# LexA family protein (Sporomusa): antibody Fv mutation steps

Target, a LexA family protein from Sporomusa: MSKLSEIFTYLCEYPHSYSPSIREIGKAVGFHSSSTVHAYLQRLENQGFIKRQPGCPRCISVIRHK

Starting design, an antibody Fv numbered sequentially along each chain: VH: EVHLQQSGPELVKPGASVKMSCKTSGYIFNKFAMHWMKQSHGKSLEWIGGIDLRKDKITYNQKFKVRATLTVGRSSSTAYMDLRSLTSEDSAVYYCVRSHKYTGNALGVWGAGTTVTVSS VL: DIVLTQSPGSLTVSLGQRATISCRASESLIDKGKNYLHWYQQKPGQSPKLLIYRATRLLFGIPARFNGSGSGTDFALTINPVEADDVATYFCQQAKKKPYTFGGGTKLEIK

Predicted structure:
């Protein structure tokens, strides 16, 4: 599994109606810094796999493509 | 990237012991569980045991418990397996594997394996 | 120990056809409403690679032609359409109870 895959999988499997925080994502996938988490989330968003809302830290939505 | 670097191949005589290593990188070693697998040539996999590094808990498959010892070096982010009293039946590839709790403990990251050959 | 029985032991299909691999568990793999059954692909000379977790969840980056189905004791991996890159041995594995156990494997070949 790539780190990109680990983050996406964690987002998909998060057990709440809201998304995990940056801190929770970092702990779940074993990253040393939140800036690394932000970089991977930006890549997922640029590729169309997630959507985020500015100013809403728990508003990450998973986008499923066919 | 997450990487599990396993030690090189071992050629040993019956009755010997082998200690193999699995050096990890690209993640926080102490936040995950590490497992060891045996695969004899052309056959399926057997779970030897695992260490849950968050809980400091070691669990063994009863089949291997007498002859296998799992240890870790936390400062070196390295897992070890010591396998004792080897016979020809121990000739196999041995994998270290990191599991992922949020996938139901799926075995997501595998080392390349350490080949152990026990000479007759 | 939980026994996983895979069938068939080997399977030969033509390119573009559907391949179906069965895995049967000696007891239910459900715990807290979730199936603890995973599927792996192993190509010759390589480590196993996770394809599907919790019976039906396709891992990010795995082609959509791989599909997992089933629940409880009866599970299947379907590959449709089969491509040349799919030549490998496939294993099911349970993580409900320790010791974790594997099916005997199914070798997929192309005609």
């Amino acid at each position: 599994m790539s780190k990109l895959s680990e983050i996406f999988t964690y987002l998909c499997e998060y057990p709440h109606s809201y998304s995990p925080s940056i801190r929770e994502i970092g702990k779940a996938v074993g990253f040393h810094s939140s800036s690394t988490v932000h970089a991977y989330l930006q890549r997922l968003e640029n590729q169309g796999f997630i959507k985020r809302q500015p100013g809403c830290p728990r508003c990450i939505s998973v986008i499923r493509h066919k | 990237e997450v990487h599990l670097q396993q030690s090189g191949p071992e050629l040993v005589k019956p009755g010997a012991s082998v200690k193999m290593s699995c050096k990890t990188s690209g993640y926080i070693f102490n936040k995950f569980a590490m497992h060891w697998m045996k695969q004899s040539h052309g056959k399926s996999l057997e779970w030897i045991g695992g260490i849950d590094l968050r809980k400091d808990k070691i669990t063994y498959n009863q089949k291997f418990k007498v002859r296998a010892t799992l240890t870790v070096g936390r400062s070196s982010s390295t897992a070890y397996m010591d396998l004792r009293s080897l016979t020809s039946e121990d000739s196999a590839v041995y994998y270290c594997v990191r599991s992922h709790k949020y996938t139901g403990n799926a075995l997501g990251v595998w080392g390349a394996g350490t080949t152990v050959t026990v000479s007759s | 120990d939980i026994v996983l029985t895979q069938s068939p032991g080997s399977l030969t299909v033509s390119l573009g056809q559907r391949a179906t691999i069965s895995c049967r568990a000696s007891e239910s793999l459900i715990d807290k409403g979730k199936n603890y059954l995973h599927w792996y692909q192993q190509k010759p000379g390589q480590s196993p690679k996770l394809l599907i977790y919790r019976a039906t969840r396709l891992l990010f980056g795995i082609p959509a032609r791989f599909n997992g189905s089933g629940s409880g004791t009866d599970f299947a991996l379907t590959i449709n359409p089969v491509e040349a890159d799919d030549v490998a041995t496939y294993f099911c594995q349970q993580a409900k109870k320790k010791p974790y156990t594997f099916g005997g494997g199914t070798k997929l070949e192309i005609k």

The structures and the binding outcomes on this page are all model predictions, not measurements, and experiments could turn out differently.

## 1. VH Gly108→Ser + VL Arg57→Tyr

Per the model, VH Gly108→Ser + VL Arg57→Tyr probably impaired recognition of the target, and by a large margin, so the starting design stayed on as the parent. VH Gly108, in CDR-H3, shared a backbone-to-backbone hydrogen bond with the target's Met1. VL Arg57, in CDR-L2, formed a salt bridge with the target's Glu13. The model could not place either new residue reliably against the target. Tyrosine has no positive charge to offer Glu13, which may have contributed, but the two mutations came together and their effects cannot be separated here.

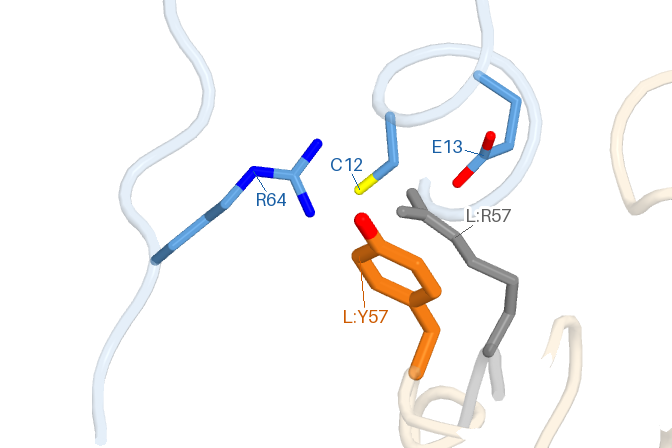
Close-up of VL Arg57→Tyr, with the old side chain in gray, the new one in orange and the target's Cys12, Glu13 and Arg64 in blue. Here and below, any dashes link polar atoms that lie close in one sampled model; the discussion ignores those that don't recur across predictions.

## 2. VH Thr103→Ser

With VH Thr103→Ser installed, the binder was predicted to prove far inferior to the parent, which was kept. Thr103 sits in CDR-H3 and only grazed the target's Thr9. Serine keeps the hydroxyl and drops one methyl group, a small change on paper, yet the model no longer gave a dependable position for the residue. So slight a contact does not explain so large a predicted loss, and the cause remains open.

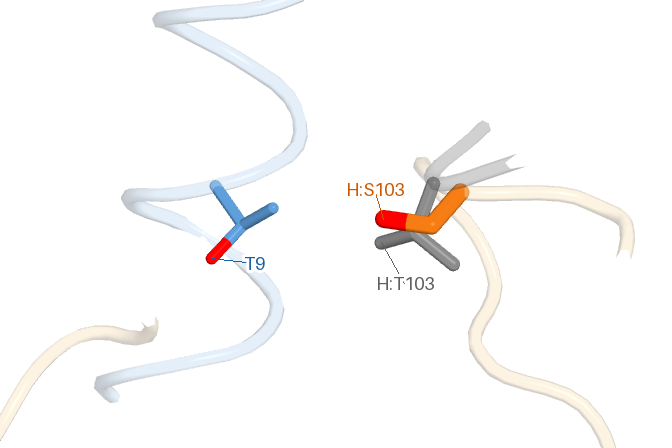
Close-up of VH Thr103→Ser near the target's Thr9, with the variant laid onto the earlier design's pose.

## 3. VH Ile28→Thr + VH Tyr102→Leu

The binder bearing VH Ile28→Thr + VH Tyr102→Leu was predicted to engage the target less tightly than the parent did, and neither mutation was carried forward. In CDR-H1, Ile28 lay against the target's Gly30, Phe31 and His32 and shared a backbone-to-backbone hydrogen bond with Gly30. In CDR-H3, the Tyr102 side chain hydrogen-bonded to the backbone of the target's Glu6 and rested on Thr9 and Tyr10. Neither replacement had a well-defined placement. Leucine cannot make a side-chain hydrogen bond and has no aromatic ring, a plausible part of the loss, though the threonine may have mattered as much.

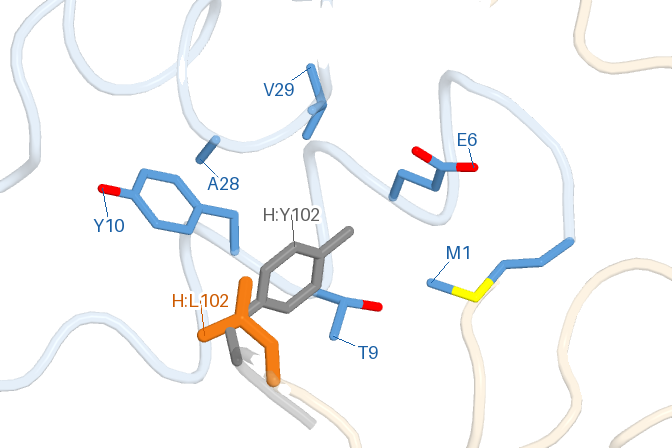
Close-up of VH Tyr102→Leu, with the target's Met1, Glu6, Thr9, Tyr10, Ala28 and Val29.

## 4. VL Arg57→Met

Per the model, VL Arg57→Met probably impaired recognition of the target, so the parent again stayed as it was. This step tested the CDR-L2 position by itself. Arg57 had paired with the target's Glu13 while lying close to another positive charge, the target's Arg64. Methionine kept only a marginal contact with Glu13. It is uncharged, so it eased any repulsion from Arg64 but also gave up the salt bridge. The predicted loss suggests that the attraction to Glu13 was worth more.

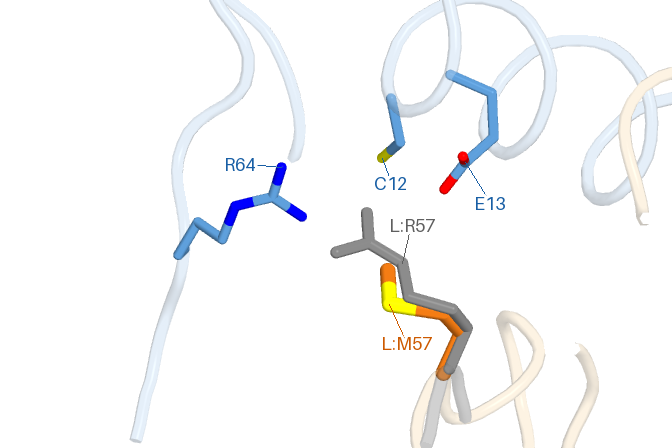
Close-up of VL Arg57→Met, with the target's Cys12, Glu13 and Arg64.

## 5. VH Ile28→Leu + VL Phe60→Gly

With VH Ile28→Leu + VL Phe60→Gly installed, the binder was predicted to prove far inferior to the parent, and both mutations were dropped. VL Phe60, in CDR-L2, nestled among the target's Leu4, Ser5, Phe8, Leu44 and Phe49, a largely greasy patch. VH Ile28 held its place in CDR-H1 against Gly30, Phe31 and His32 of the target. The model gave no trustworthy placement for either new residue. Glycine has no side chain with which to fill the patch, which probably hurt, but the leucine came with it and its share is unknown.

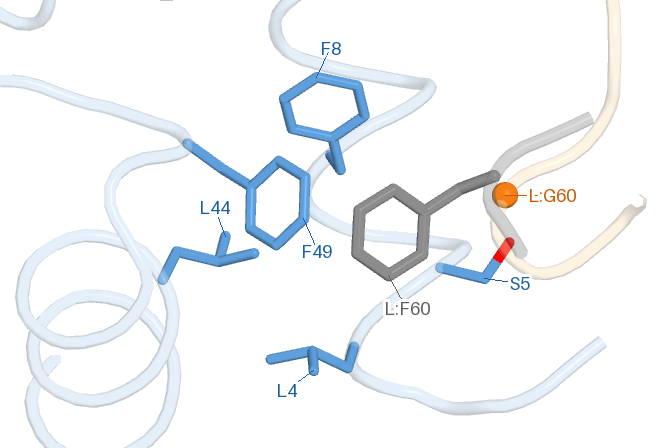
Close-up of VL Phe60→Gly at the target's Leu4, Ser5, Phe8, Leu44 and Phe49, with the variant laid onto the earlier design's pose.

## 6. VH Gly26→Asp

The binder bearing VH Gly26→Asp was predicted to engage the target more tightly than the parent did, and it became the new parent. Gly26, at the start of CDR-H1, had offered only a hydrogen bond from its backbone to the target's Lys3. Asp26 lay against Lys3 and formed a salt bridge with it. Its neighbor VH Tyr27 also gained contacts with the target's Glu6 and Phe31. The likeliest reason for the gain is charge: a negative side chain now faced a positive one.

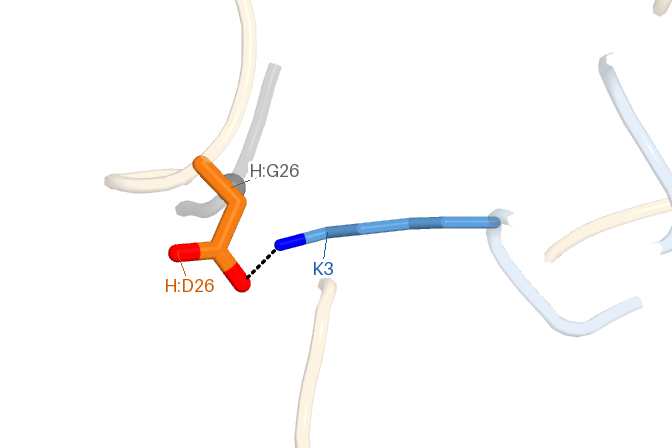
Close-up of VH Gly26→Asp, with the target's Lys3.

## 7. VH Tyr102→Trp

Per the model, VH Tyr102→Trp probably left recognition of the target intact. It ranked about level with the parent and was not carried forward. In CDR-H3, Tyr102 had hydrogen-bonded to the backbone of the target's Glu6 and touched Thr9 and Tyr10. Trp102 hydrogen-bonded to Thr9 instead and spread over Thr9, Tyr10, Glu13, Ala28 and Val29. Meanwhile VH Phe32 lost its contacts with the target's Val29 and Gly30. The wider reach of the larger ring may have been offset by those losses.

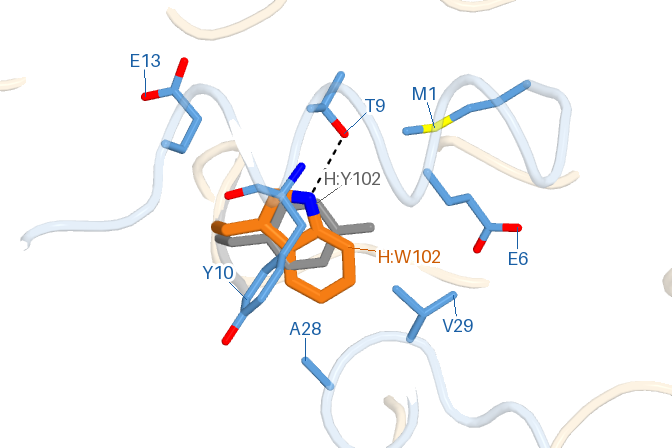
Close-up of VH Tyr102→Trp, with the target's Met1, Glu6, Thr9, Tyr10, Glu13, Ala28 and Val29.

## 8. VH Ile28→His

With VH Ile28→His installed, the binder was predicted to prove superior to the parent, and the mutation was kept alongside Asp26. Ile28, in CDR-H1, had shared a backbone hydrogen bond with the target's Gly30 and touched Gly30, Phe31 and His32. His28 sat against Lys27 and Gly30. Around it, VH Asp26 reached Gly30, VH Tyr27 reached His32 and VH Phe32 reached Ala28, while Tyr27 let go of Glu6. With contacts both won and lost, the reason is uncertain, though a polar ring may suit this loop edge better than a purely greasy side chain.

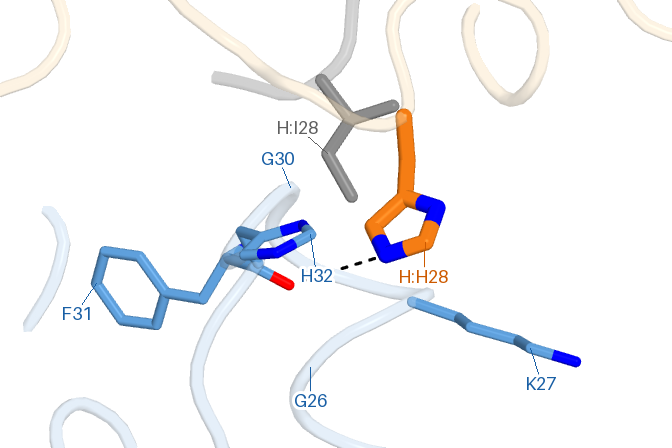
Close-up of VH Ile28→His, with the target's Gly26, Lys27, Gly30, Phe31 and His32.

## 9. VH Lys31→Asn + VH Tyr102→Trp

The binder bearing VH Lys31→Asn + VH Tyr102→Trp was predicted to engage the target more tightly than the parent did, so both mutations joined Asp26 and His28 in the new parent. Lys31, in CDR-H1, had scarcely met the target's Lys27, whereas Asn31 rested against it. Trp102 again hydrogen-bonded to Thr9 and covered Thr9, Tyr10, Glu13, Ala28 and Val29. VH Arg98 also gained a hydrogen bond to the backbone of Ala28. Removing a positive charge beside Lys27 may have helped. Tryptophan had ranked about level in an earlier parent, but asparagine was not tried alone, so the gain belongs to the pair.

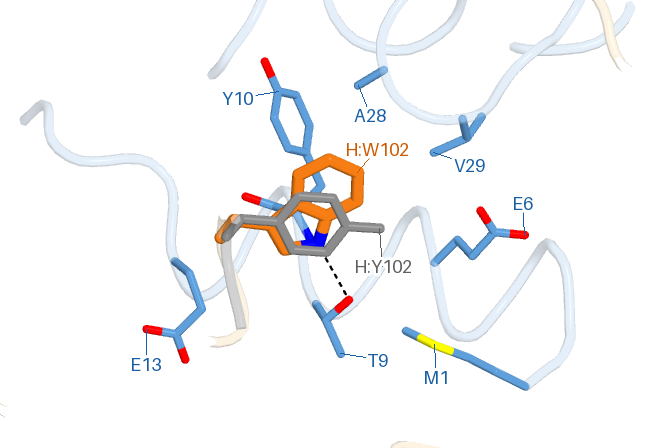
Close-up of VH Tyr102→Trp, with the target's Met1, Glu6, Thr9, Tyr10, Glu13, Ala28 and Val29.

## 10. VH Phe32→Arg + VL Gly33→Lys

Per the model, VH Phe32→Arg + VL Gly33→Lys probably impaired recognition of the target severely, and the parent was kept. Phe32, in CDR-H1, made only slight contact with the target's Gly30, while VL Gly33, in CDR-L1, had no lasting contact before or after. Arg32 did gain a hydrogen bond to the backbone of Ala28. Elsewhere, though, VH Asp26 lost its salt bridge with Lys3, and Tyr27 and His28 lost hydrogen bonds to Gly30 and Phe31. The drop fits a disturbed CDR-H1, but this step does not show which mutation disturbed it.

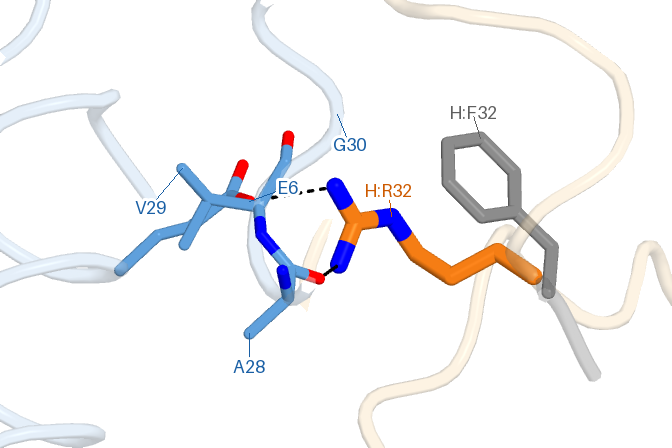
Close-up of VH Phe32→Arg, with the target's Glu6, Ala28, Val29 and Gly30.

## 11. VH Tyr27→Phe + VL Leu59→Ile

With VH Tyr27→Phe + VL Leu59→Ile installed, the binder was predicted to prove equivalent to the parent, which stayed in place. In CDR-H1, Phe27 kept the backbone-to-backbone hydrogen bond with the target's Gly30 and the contacts with Phe31 and His32. In CDR-L2, Ile59 still touched Met1, and VL Leu50 now touched it too. Both swaps preserved the general character of the side chain, aromatic in one case and greasy in the other, which probably explains the small effect.

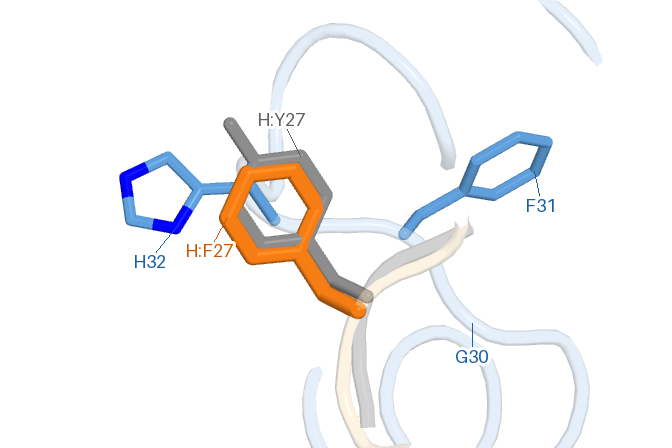
Close-up of VH Tyr27→Phe, with the target's Gly30, Phe31 and His32.

## 12. VH Phe32→Arg

The binder bearing VH Phe32→Arg was predicted to engage the target far less tightly than the parent did, and the mutation was left out. Here the CDR-H1 change stood alone. Arg32 hydrogen-bonded to the backbone of the target's Ala28 and lay against Val29, more than Phe32 had managed. In exchange, VH Arg98 lost its own hydrogen bond to the Ala28 backbone, and Asn31 traded its packing against Lys27 for a hydrogen bond to that residue's backbone. These shifts look too modest to account for the size of the predicted loss.

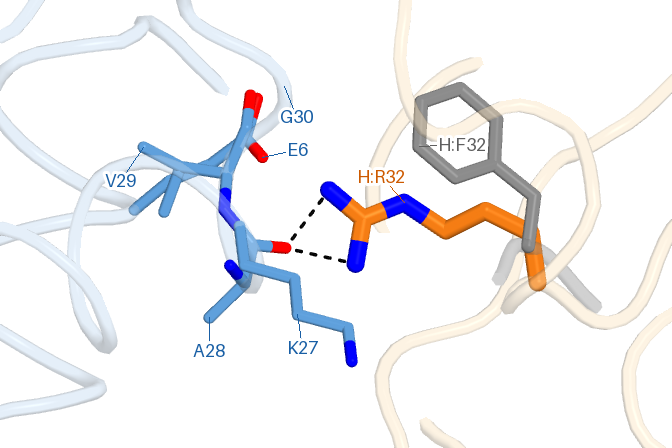
Close-up of VH Phe32→Arg, with the target's Glu6, Lys27, Ala28, Val29 and Gly30.

## 13. VL Phe60→Asp

Per the model, VL Phe60→Asp probably impaired recognition of the target, again by a wide margin, and the parent did not change. Phe60, in CDR-L2, filled the patch formed by the target's Leu4, Ser5, Phe8, Leu44 and Phe49. The model found no reliable position for the aspartate. A small, negatively charged side chain is a poor match for such greasy surroundings, which is the likely reason for the loss.

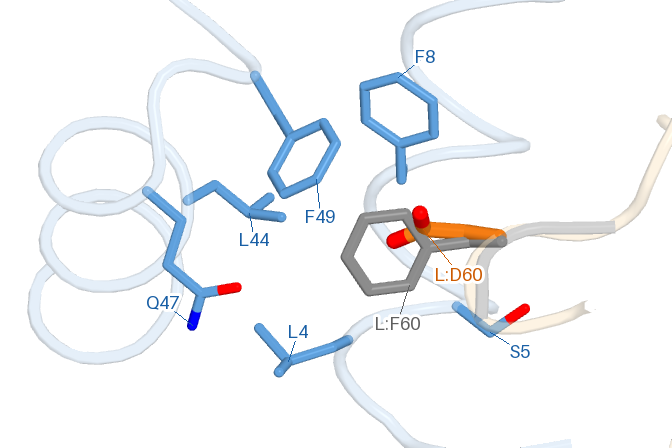
Close-up of VL Phe60→Asp at the target's Leu4, Ser5, Phe8, Leu44, Gln47 and Phe49, with the variant laid onto the earlier design's pose.

## 14. VL Arg54→Lys

With VL Arg54→Lys installed, the binder was predicted to prove about equivalent to the parent, so arginine stayed. Arg54, in CDR-L2, formed a salt bridge with the target's Glu13, and Lys54 formed one as well. Both side chains are long and positively charged, and that shared charge is probably what counted here.

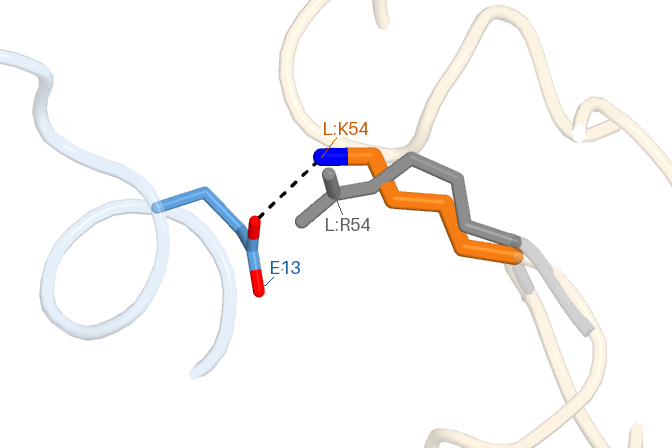
Close-up of VL Arg54→Lys, with the target's Glu13.

## 15. VH His28→Thr

The binder bearing VH His28→Thr was predicted to engage the target less tightly than the parent did, and histidine was retained. In CDR-H1, His28 touched the target's Lys27 and Gly30, and its side chain hydrogen-bonded to the backbone of Phe31. Thr28 turned to Gly30 alone, with hydrogen bonds from both its backbone and its side chain. VH Arg98 also lost its hydrogen bond to the Ala28 backbone. Threonine is smaller and has no ring, so it probably covered too little of this loop to make up the difference.

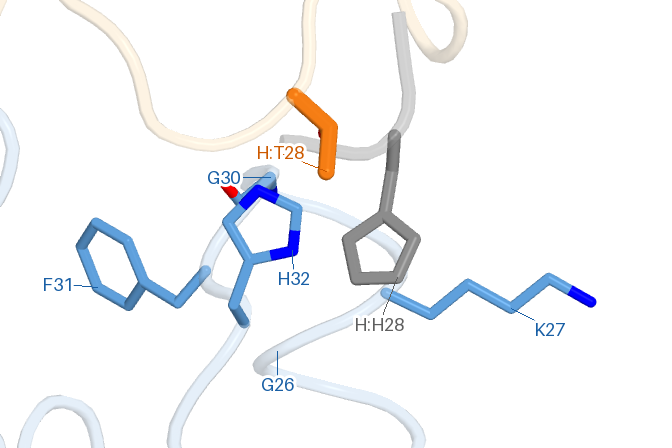
Close-up of VH His28→Thr, with the target's Gly26, Lys27, Gly30, Phe31 and His32.

## 16. VH Ala33→Pro + VH Gly108→Asp

Per the model, VH Ala33→Pro + VH Gly108→Asp probably impaired recognition of the target badly, and the parent was kept. Ala33, in CDR-H1, had no steady contact with the target, and neither did Pro33. In CDR-H3, Asp108 lay against Met1 but lost the backbone hydrogen bond that Gly108 had made there, and it brought a negative charge near the target's Glu6. That repulsion may have hurt. However, VH Tyr27 and His28 also lost contacts in CDR-H1, where the proline sat, so the blame cannot be assigned.

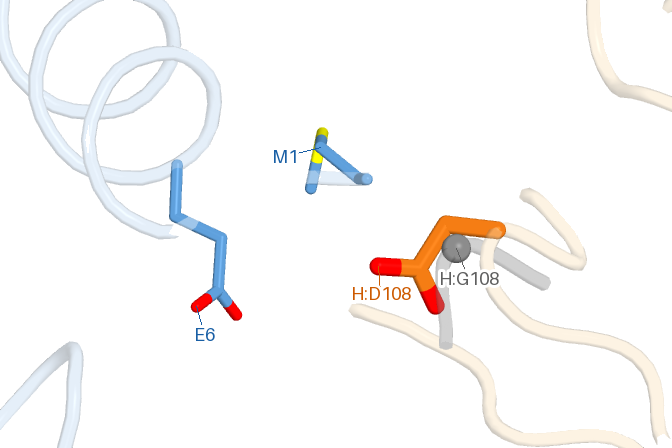
Close-up of VH Gly108→Asp, with the target's Met1 and Glu6.

## 17. VH Phe32→Arg + VH Gly108→Asp

With VH Phe32→Arg + VH Gly108→Asp installed, the binder was predicted to prove far inferior to the parent, which stood unchanged. Arg32 hydrogen-bonded to the backbone of the target's Ala28 but placed its positive charge near Lys3. Asp108 kept no steady contact, so the backbone link to Met1 was gone. VH Tyr27 and His28 also lost contacts with Gly30, His32 and Lys27. Like charges at Lys3 may have added to the loss. Arg32 had already ranked far worse alone, so this step says little about Asp108 itself.

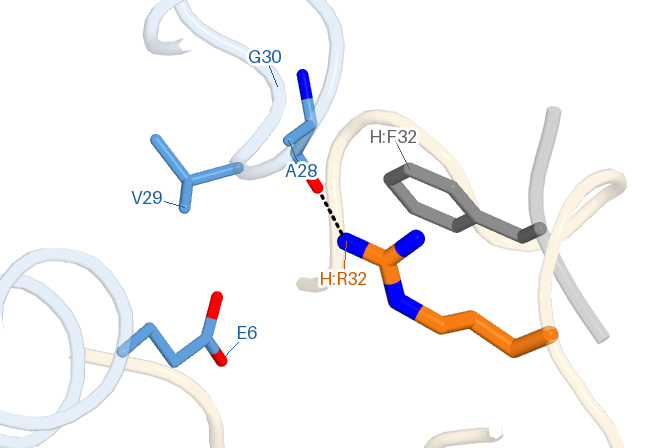
Close-up of VH Phe32→Arg, with the target's Glu6, Ala28, Val29 and Gly30.

## The best design

The overall best was the parent from step 9, carrying VH Gly26→Asp, Ile28→His, Lys31→Asn and Tyr102→Trp. It was predicted to be far better than the starting design.

Best design: VH: EVHLQQSGPELVKPGASVKMSCKTSDYHFNNFAMHWMKQSHGKSLEWIGGIDLRKDKITYNQKFKVRATLTVGRSSSTAYMDLRSLTSEDSAVYYCVRSHKWTGNALGVWGAGTTVTVSS VL: DIVLTQSPGSLTVSLGQRATISCRASESLIDKGKNYLHWYQQKPGQSPKLLIYRATRLLFGIPARFNGSGSGTDFALTINPVEADDVATYFCQQAKKKPYTFGGGTKLEIK

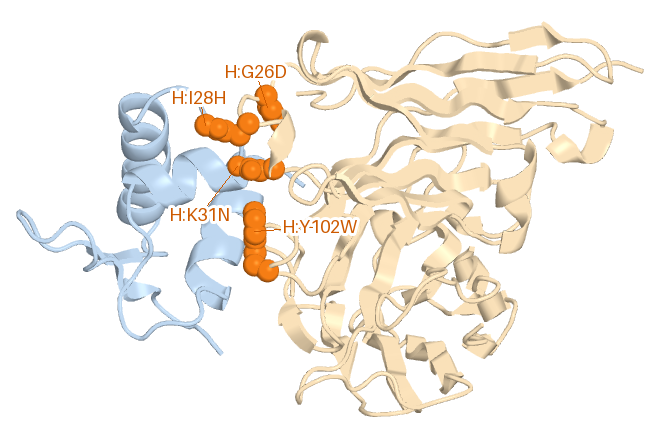
The whole final complex, with the target in pale blue, the binder in pale orange and the side chains that differ from the start shown as orange spheres.

## What this target wants from a binder

The predictions favored charge pairing at two places. The target's Lys3 called for a negative side chain at VH position 26, where aspartate served well. The target's Glu13 called for positive side chains from CDR-L2: at VL position 54 arginine and lysine ranked about the same, while at VL position 57 arginine outranked methionine.

The greasy patch around the target's Leu4, Phe8, Leu44 and Phe49 favored a large aromatic at VL position 60. Aspartate there ranked far worse, as did glycine, although glycine was tried only alongside another mutation.

Along the target's loop from Lys27 to His32, histidine was the best residue tried at VH position 28, ahead of isoleucine and threonine. An aromatic at VH position 27 seemed sufficient, with or without the hydroxyl. Asparagine at VH position 31 was favored only together with Trp102. At VH position 102 a broad aromatic suited the surface around Thr9 and Tyr10: tyrosine and tryptophan ranked alike when compared directly, while leucine fared worse in a paired change.

The predictions advise against arginine at VH position 32, and against even a conservative swap at VH Thr103, though the contacts explain neither result well. VH Gly108 is best left alone, with some doubt: serine and aspartate there ranked far worse, but never as single changes.